# Side-chain swaps in a nanobody against Roseburia GlpE

The starting design was a 120-residue nanobody set against the thiosulfate sulfurtransferase GlpE from Roseburia. All structures and binding changes came from computed predictions of each variant's interface, not from measurement.

Target sequence: MAFYTIYPRDIQNICFQKRVRVVDIREPQEYRKYHYPGAVNIPYSDEDSWCCRFSKYRPLLLYCEYGSTSLLAARKLGKEGYEVYTVIGGANAMQEQLRR

Starting nanobody: QVQLVESGGGVVQPGRSLRLSCAASGFTDLITILGWYRQAPGKQRELVASIWRRDGGTNYADSVKGRFTISRDNSKNTMYLQMNSLKPEDTAVYYCATLVVEGDEMDSYWGQGTQVTVSS

The predicted pose of the binder on its target:
């Protein structure tokens, strides 16, 4: 029923303390240029079946390029009963965090 | 499986230094991030420092920046936390932790903890 927004700096802590599945919902081209270690690439689709690709047994951590699509996806999954985290600012913000 | 063993904890006076060590064994080739957490009595476990195995990128809690330094020696599968200018509020059990990634599976492993006490 609920989803959570997190900052890039929070990702490590979530991964250490929960058994999350990290999902990159961008297109494969962007995933190949950069992705969070251990992230699986499952490009977002408006199809209702997109949500069925995920197990409810594990929390999900989603990110897209800038955060807006993954927020939409997280809200959709949260309504379906998933525990979902979405990254504010997406892969762009995540890469900015690494450079600092 | 990864096994972690901490050492180097103890009782010290404020302003002094300690160096914690964490020896990793088992399937260490899959370790992606190594980190130190701490838990003071009555408080939640918090991230102190972490280091990426591959590029050495580091992250520190604001409360320890400039005082603590995380480092590693991949040849010995050992991670270190150099703790300088220790304060009473640094008193906690310190845990070594690793994030292990294989394909799309992500798991964490934790040591047993080592006590650090900073008091007069």
């Amino acid at each position: 029923m609920a989803f959570y927004t997190i900052y890039p700096r929070d990702i490590q802590n979530i991964c250490f303390q929960k058994r999350v599945r990290v999902v990159d919902i961008r297109e494969p081209q962007e995933y190949r240029k950069y992705h969070y270690p251990g992230a699986v690439n499952i490009p977002y689709s408006d199809e209702d079946s997109w949500c069925c690709r995920f197990s409810k047994y594990r929390p999900l951590l989603l990110y897209c390029e800038y955060g807006s699509t993954s927020l939409l996806a997280a809200r959709k999954l949260g309504k379906e009963g998933y525990e979902v985290y979405t990254v504010i600012g997406g892969a762009n913000a995540m890469q900015e965090q690494l450079r600092r | 499986q990864v096994q972690l063993v901490e050492s180097g904890g103890g009782v010290v006076q404020p302003g002094r230094s300690l160096r914690l060590s964490c020896a990793a064994s088992g399937f260490t080739d899959l370790i992606t991030i190594l980190g130190w957490y701490r838990q003071a009595p009555g408080k939640q476990r918090e991230l102190v420092a972490s280091i990426w195995r591959r590029d050495g990128g580091t992250n520190y809690a604001d409360s320890v920046k400039g005082r603590f330094t995380i480092s590693r020696d991949n040849s010995k599968n050992t991670m270190y936390l150099q703790m300088n200018s220790l304060k009473p509020e640094d008193t906690a059990v310190y845990y070594c932790a690793t994030l292990v990634v294989e394909g799309d599976e992500m798991d964490s492993y934790w040591g047993q903890g080592t006590q650090v006490t900073v008091s007069s």

Residues were numbered sequentially along each chain, not by an antibody scheme. The nanobody wrapped around Phe16, on a helix of the target, surrounding it with Ile33 from CDR1, Ala97, Leu99 and Ser108 from CDR3, and the framework residues Tyr37 and Trp110. Along that helix, binder Ser50 and Tyr37 formed hydrogen bonds with target Gln12 and Asn13, respectively.

A neighbouring target loop, Tyr36 to Gly38, met binder Thr32, Trp52, Val101 and Met106. Three acidic CDR3 residues, Asp104, Glu105 and Asp107, formed salt bridges with a basic patch made of target Arg19, Arg21 and Arg58. Each mutant was compared with its parent, the best design up to that point.

## Asparagine 59 to phenylalanine

Predicted binding was essentially unchanged. Asn59, in CDR2, only grazed target Arg9 and Gln12, and the larger phenylalanine ring did no more than that. The starting design remained the parent.

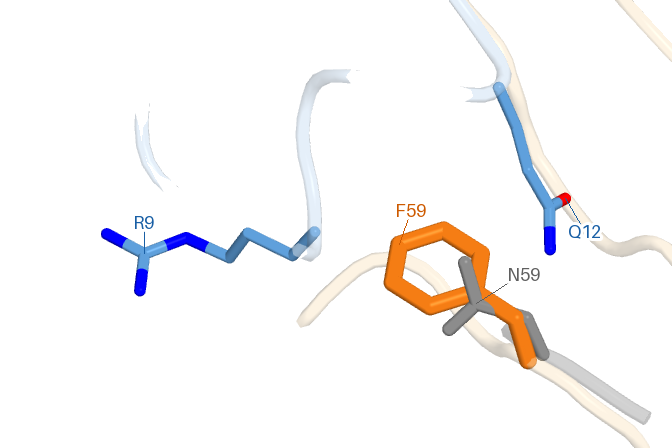
Asparagine 59 (gray) to phenylalanine (orange), with target Arg9 and Gln12 in blue. Dashes in these pictures mark polar contacts in a single prediction; the description keeps to bonds found in a majority of the models.

## Tryptophan 52 to valine

This swap left predicted affinity about where it was, and it was not kept. The CDR2 tryptophan had covered target Tyr36, Pro37 and Leu98, whereas valine reached only Pro37. Binder Ile33 also came to rest against Pro37, which may have offset the loss of the ring.

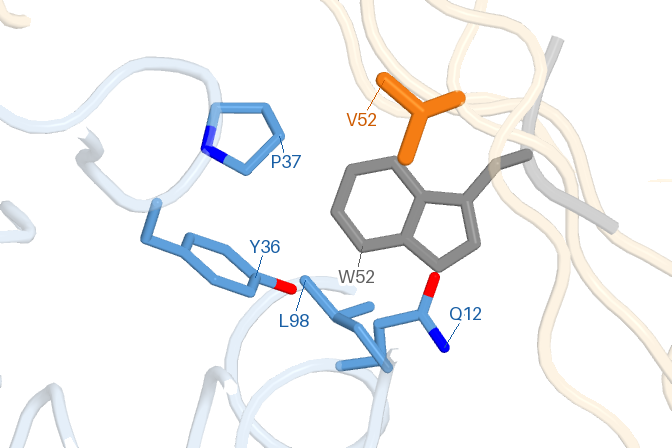
Tryptophan 52 to valine, beside target Tyr36, Pro37 and Leu98.

## Alanine 97 to methionine

Predicted affinity decreased, so the parent stood. Ala97, at the base of CDR3, had sat directly against target Phe16, and the mutant could not be placed on the target with confidence. A space that suited a methyl group probably had no room for methionine.

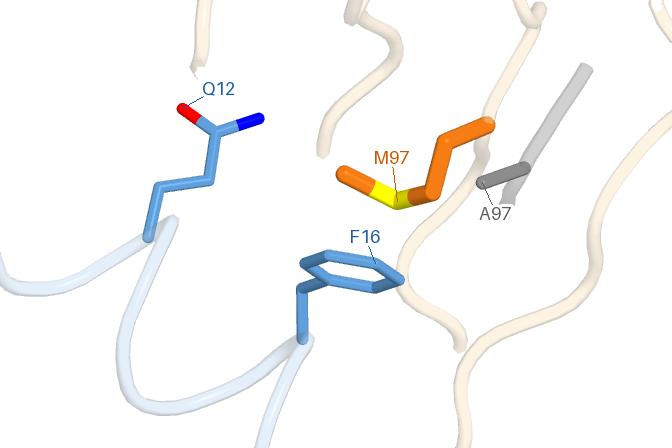
Alanine 97 to methionine, with target Gln12 and Phe16.

## Leucine 99 to phenylalanine

The mutant had weaker predicted binding and was set aside. Leu99 in CDR3 had lain against target Cys15 and Phe16, but no reliable arrangement emerged with phenylalanine. Both side chains are hydrophobic, so the likely difficulty was the size and flat shape of the ring.

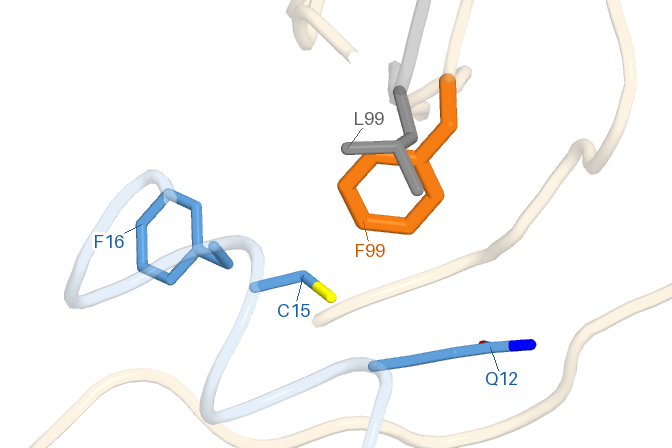
Leucine 99 to phenylalanine, near target Gln12, Cys15 and Phe16.

## Threonine 98 to asparagine

With asparagine here, predicted binding was weaker, and threonine stayed. Binder Thr98 had only brushed target Phe16, and the mutant's position was too uncertain for contacts to explain the result. The branched threonine may have helped hold its CDR3 neighbours, Ala97 and Leu99, against the target.

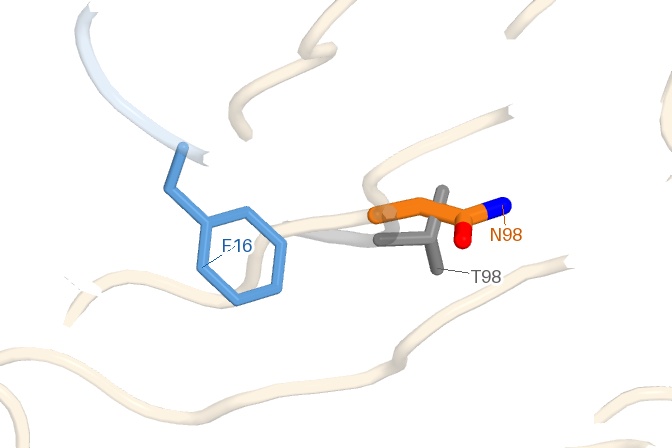
Threonine 98 to asparagine, with target Phe16.

## Isoleucine 33 to tyrosine

Tyrosine decreased predicted affinity and was dropped. Ile33 in CDR1 had fitted against target Gln12 and Phe16, while the mutant gave no dependable model of the complex. A long aromatic side chain may have crowded the target helix.

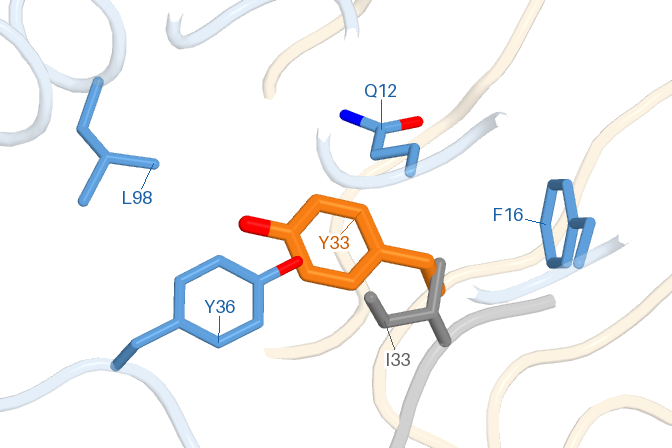
Isoleucine 33 to tyrosine, among target Gln12, Phe16, Tyr36 and Leu98.

## Aspartate 104 to histidine

Predicted binding was stronger, and this mutant became the parent. Asp104 in CDR3 had formed a salt bridge with target Arg21. Histidine instead made hydrogen bonds to the backbone of target Gly38 and Ala39 and leaned on target Val40, while binder Val101 lost its contact with Gly38. An imidazole ring can offer both polar atoms and a flat packing surface, which apparently suited this site better than the charge pair had.

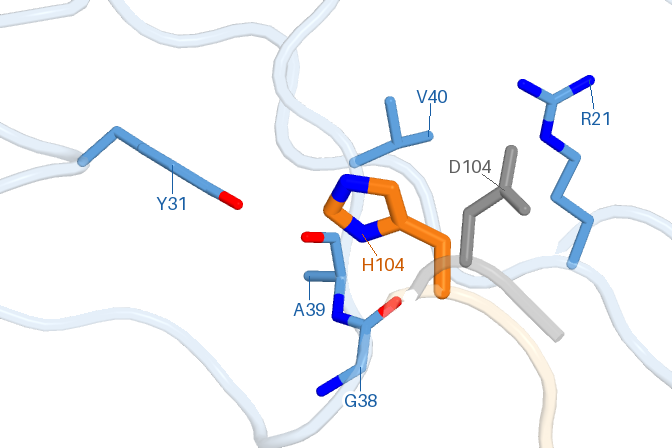
Aspartate 104 to histidine, with target Arg21, Gly38, Ala39 and Val40.

## Tryptophan 52 to proline

Predicted affinity decreased relative to the His104 parent, which was retained. Proline gave up the tryptophan's contacts with target Tyr36 and Pro37 and made no lasting ones of its own. Binder Val101 regained target Gly38, and binder Met106 added a backbone hydrogen bond with target Arg58, but these did not compensate. Since valine had been tolerated, the cause may have been the lost Pro37 contact or proline's constraint on the CDR2 backbone.

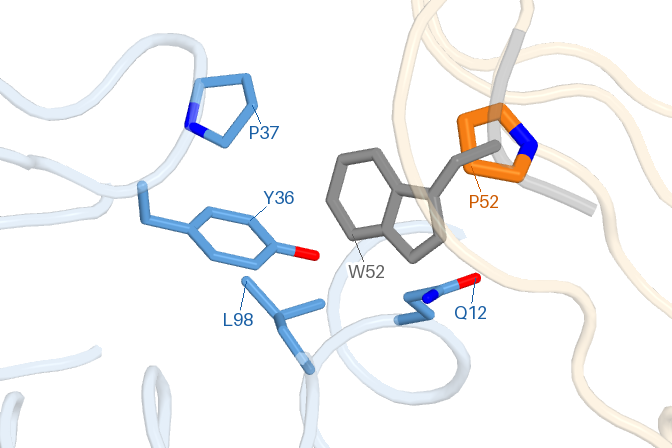
Tryptophan 52 to proline, beside target Tyr36, Pro37 and Leu98.

## Glycine 103 to tyrosine

This swap weakened predicted binding and was not carried forward. Glycine and tyrosine both made only marginal contact with target Gly38, so the contacts offered no explanation. CDR3 may have needed glycine's backbone freedom to turn just before His104.

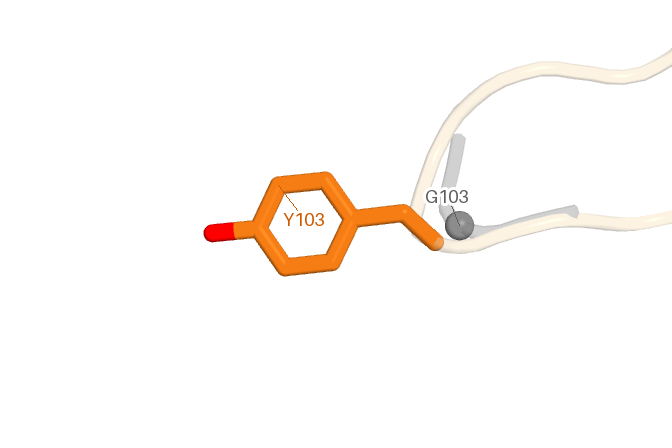
Glycine 103 to tyrosine, with no target residue near enough to be drawn.

## Methionine 106 to isoleucine

Predicted affinity increased, and Ile106 joined His104 in the parent. Isoleucine kept the methionine's contacts with target Cys15, Val22 and Gly38 but no longer reached Tyr36. Elsewhere, binder Glu105 recovered its salt bridge with target Arg19, and binder Ile33 lost contact with target Gln12. The shorter, less flexible side chain may have seated CDR3 more firmly on this largely hydrophobic patch.

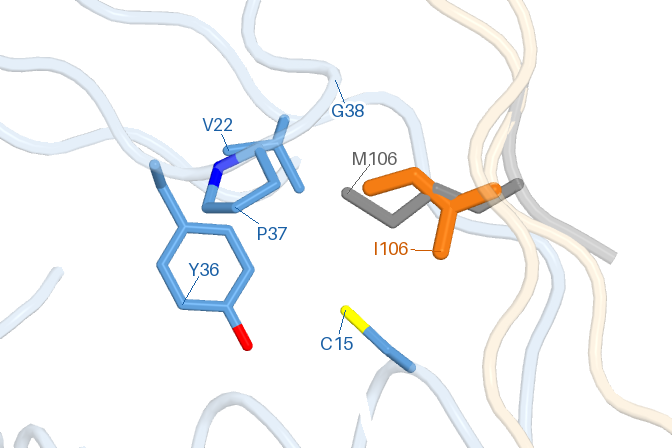
Methionine 106 to isoleucine, with target Cys15, Val22, Tyr36 and Gly38.

## Histidine 104 to leucine

Predicted binding was far weaker, so histidine stayed. Leucine still rested on target Val40, but its hydrocarbon side chain could not reproduce the hydrogen bonds to the backbone of target Gly38 and Ala39. This suggested that those bonds supplied much of histidine's advantage and that packing alone was not enough.

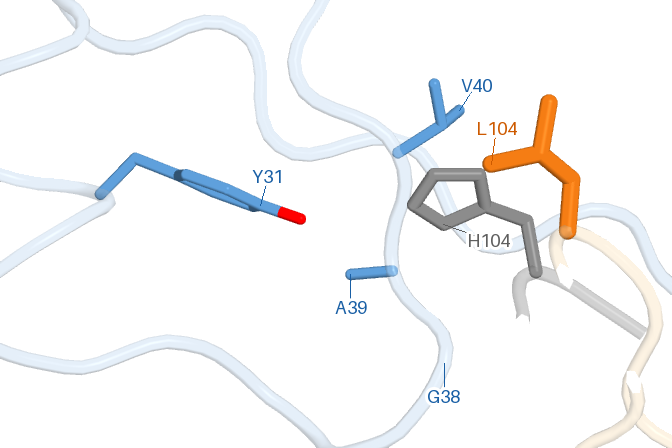
Histidine 104 to leucine, near target Gly38, Ala39 and Val40.

## Aspartate 55 to serine

Serine strengthened predicted binding and was carried forward with His104 and Ile106. Neither residue at this CDR2 position held a consistent contact with the target in this comparison. However, binder Ile33 returned to target Gln12, and binder Trp52 picked up target Gln97. The benefit may have been indirect, through a small adjustment of CDR2 once the charge was gone.

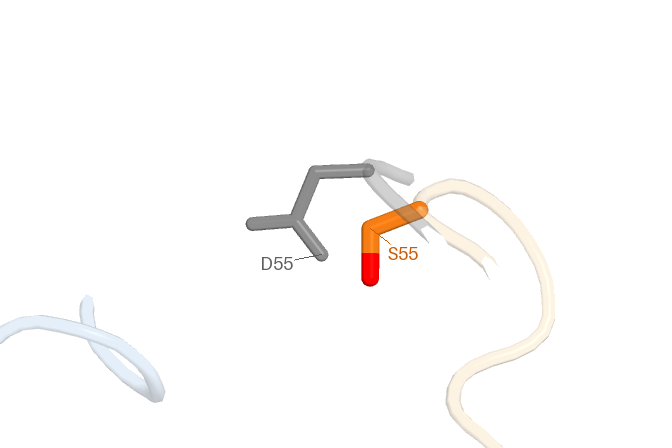
Aspartate 55 to serine, with no target residue close enough to show.

## Aspartate 107 to tyrosine

There was no clear change in predicted affinity, and the parent was kept. The CDR3 salt bridge with target Arg19 gave way to tyrosine lying against the same arginine, as aromatic rings often do. Binder Trp52 shifted from target Gln97 to Leu98, and binder Leu99 gained target Gln12. The new packing seemed to be worth about as much as the lost contacts.

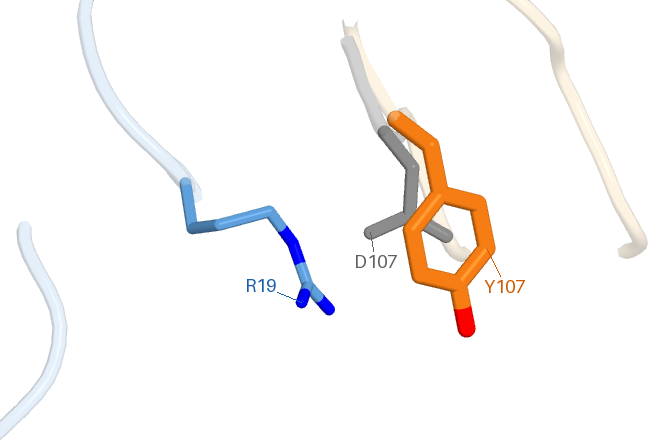
Aspartate 107 to tyrosine, beside target Arg19.

## Leucine 34 to isoleucine

Predicted binding held roughly level, and leucine remained. Leu34 in CDR1 had only skimmed target Phe16, and isoleucine made no regular target contact. Binder Thr32, Ile33 and Tyr37 lost their packing with target Pro37, Gln12 and Gln17, respectively, which suggested that these particular contacts carried little weight.

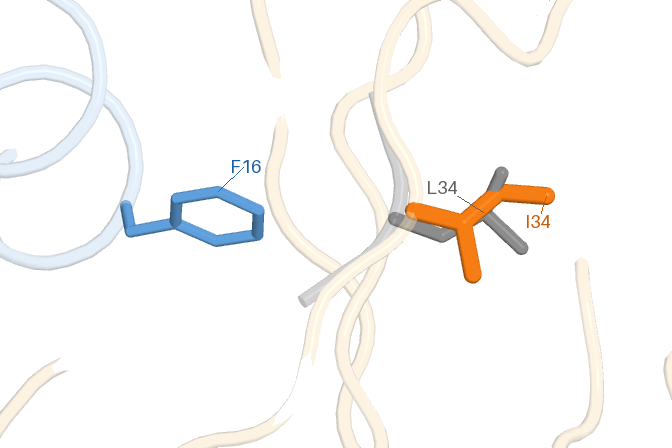
Leucine 34 to isoleucine, with target Phe16.

## Glutamate 105 to aspartate

The mutant about matched the parent in predicted affinity and did not replace it. Glu105 in CDR3 had paired with target Arg19 and Arg58, while the shorter aspartate paired with Arg21 and Arg58. Binder Tyr37 also lost contact with target Gln17. With several arginines nearby, an acid of either length could apparently find partners.

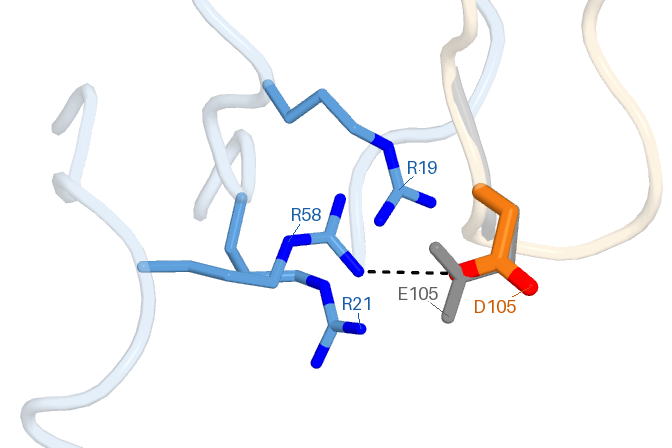
Glutamate 105 to aspartate, among target Arg19, Arg21 and Arg58.

## Aspartate 107 to asparagine

Asparagine made little difference to predicted binding and was not adopted. The salt bridge with target Arg19 became a hydrogen bond to the same residue. Together with the tyrosine mutant, this implied that binder position 107 did not need a negative charge.

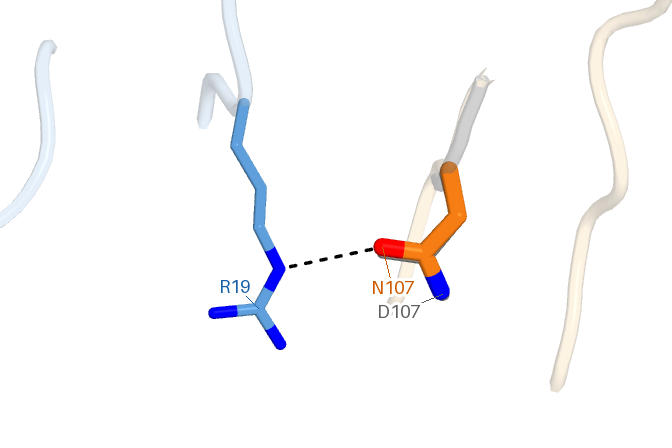
Aspartate 107 to asparagine, beside target Arg19.

## Glycine 35 to methionine

Predicted affinity decreased sharply, and the swap was discarded. Gly35, at the end of CDR1, had been just within reach of target Phe16, and with methionine no trustworthy placement of the nanobody was found. Glycine's lack of a side chain probably left the space that the target ring occupied.

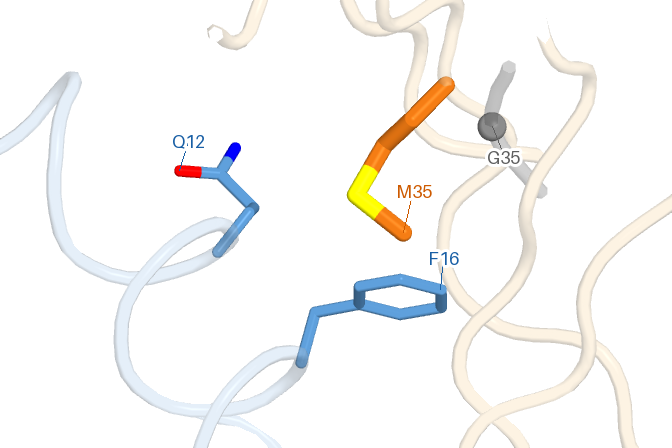
Glycine 35 to methionine, with target Gln12 and Phe16.

## Isoleucine 33 to valine

This swap increased predicted affinity and gave a new parent. Valine, one carbon smaller, kept the contacts with target Gln12 and Phe16, while binder Thr32 lost target Pro37 and binder Tyr37 lost target Gln17. No added contact accounted for the gain. Taken with the weaker prediction for tyrosine here, it suggested that a compact side chain fitted the helix more comfortably.

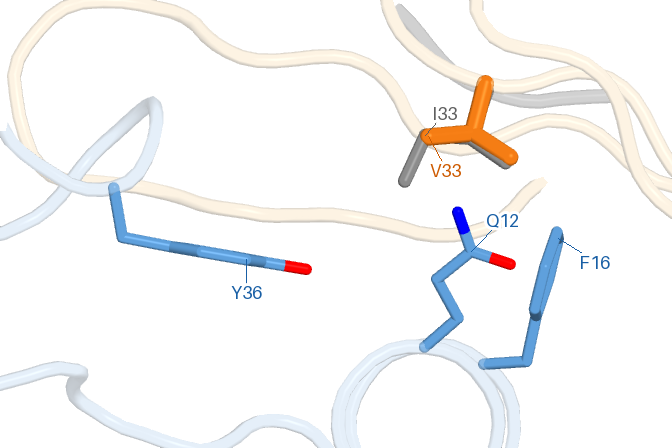
Isoleucine 33 to valine, near target Gln12, Phe16 and Tyr36.

## Threonine 58 to alanine

Predicted binding stayed about the same, leaving the Val33 parent in place. Neither threonine nor alanine at this CDR2 position engaged the target consistently. Binder Leu47 gained a contact with target Asn13, with no evident benefit.

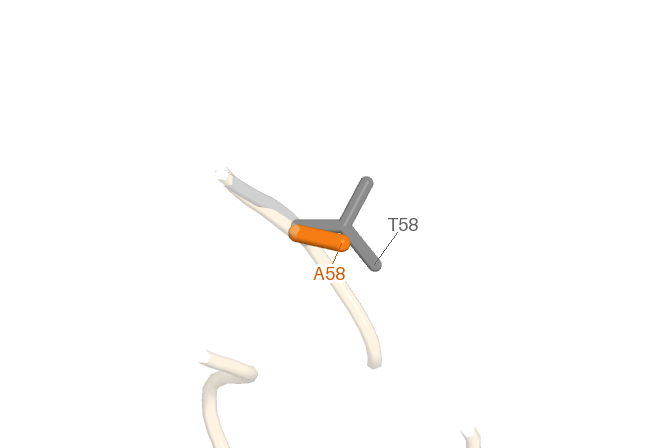
Threonine 58 to alanine, with no target residue near enough to appear.

## The resulting design

The best design overall carried four swaps: isoleucine 33 to valine, aspartate 55 to serine, aspartate 104 to histidine and methionine 106 to isoleucine.

Final nanobody: QVQLVESGGGVVQPGRSLRLSCAASGFTDLITVLGWYRQAPGKQRELVASIWRRSGGTNYADSVKGRFTISRDNSKNTMYLQMNSLKPEDTAVYYCATLVVEGHEIDSYWGQGTQVTVSS

Its predicted binding was far stronger than that of the starting design, and its interface was modelled with confidence. In this model, binder His104 kept its hydrogen bond to the backbone of target Ala39 and its contact with Val40. Binder Trp52 lay against target Tyr36, Pro37, Gln97 and Arg99. Binder Ser55 also formed a hydrogen bond with that arginine, a contact that had not been established when the serine was introduced.

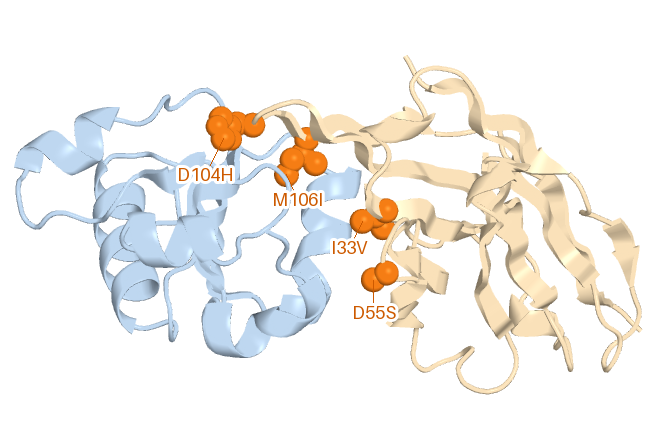
The whole final complex, with the target in pale blue, the binder in pale orange and the side chains that differ from the start as orange spheres.

## What the target wanted from a binder

Above all, the predictions favored a close but uncrowded pocket for target Phe16. Binder Val33, Ala97 and Leu99 lined it with aliphatic side chains, Tyr37 and Trp110 added aromatic walls, and Gly35 appeared to leave room. Binder Ser50, Tyr37 and Ser108 supplied hydrogen bonds to the same helix, although these three and Trp110 were never varied.

In CDR3, the predictions favored histidine at 104, able both to bond to the target backbone and to pack, and a branched hydrophobic residue at 106 against target Cys15 and Val22. Positions facing the target arginines were more forgiving: either acid served at 105, and aspartate, asparagine or tyrosine at 107. In CDR2, tryptophan or valine at 52 could cover target Pro37, and serine was preferred to aspartate at 55.

The predictions argued against added bulk at binder positions 33, 35, 97 and 99, and against a purely hydrophobic residue such as leucine at 104. They also disfavored proline at 52, asparagine at 98 and tyrosine at 103, each of which may have disturbed the shape of a binding loop.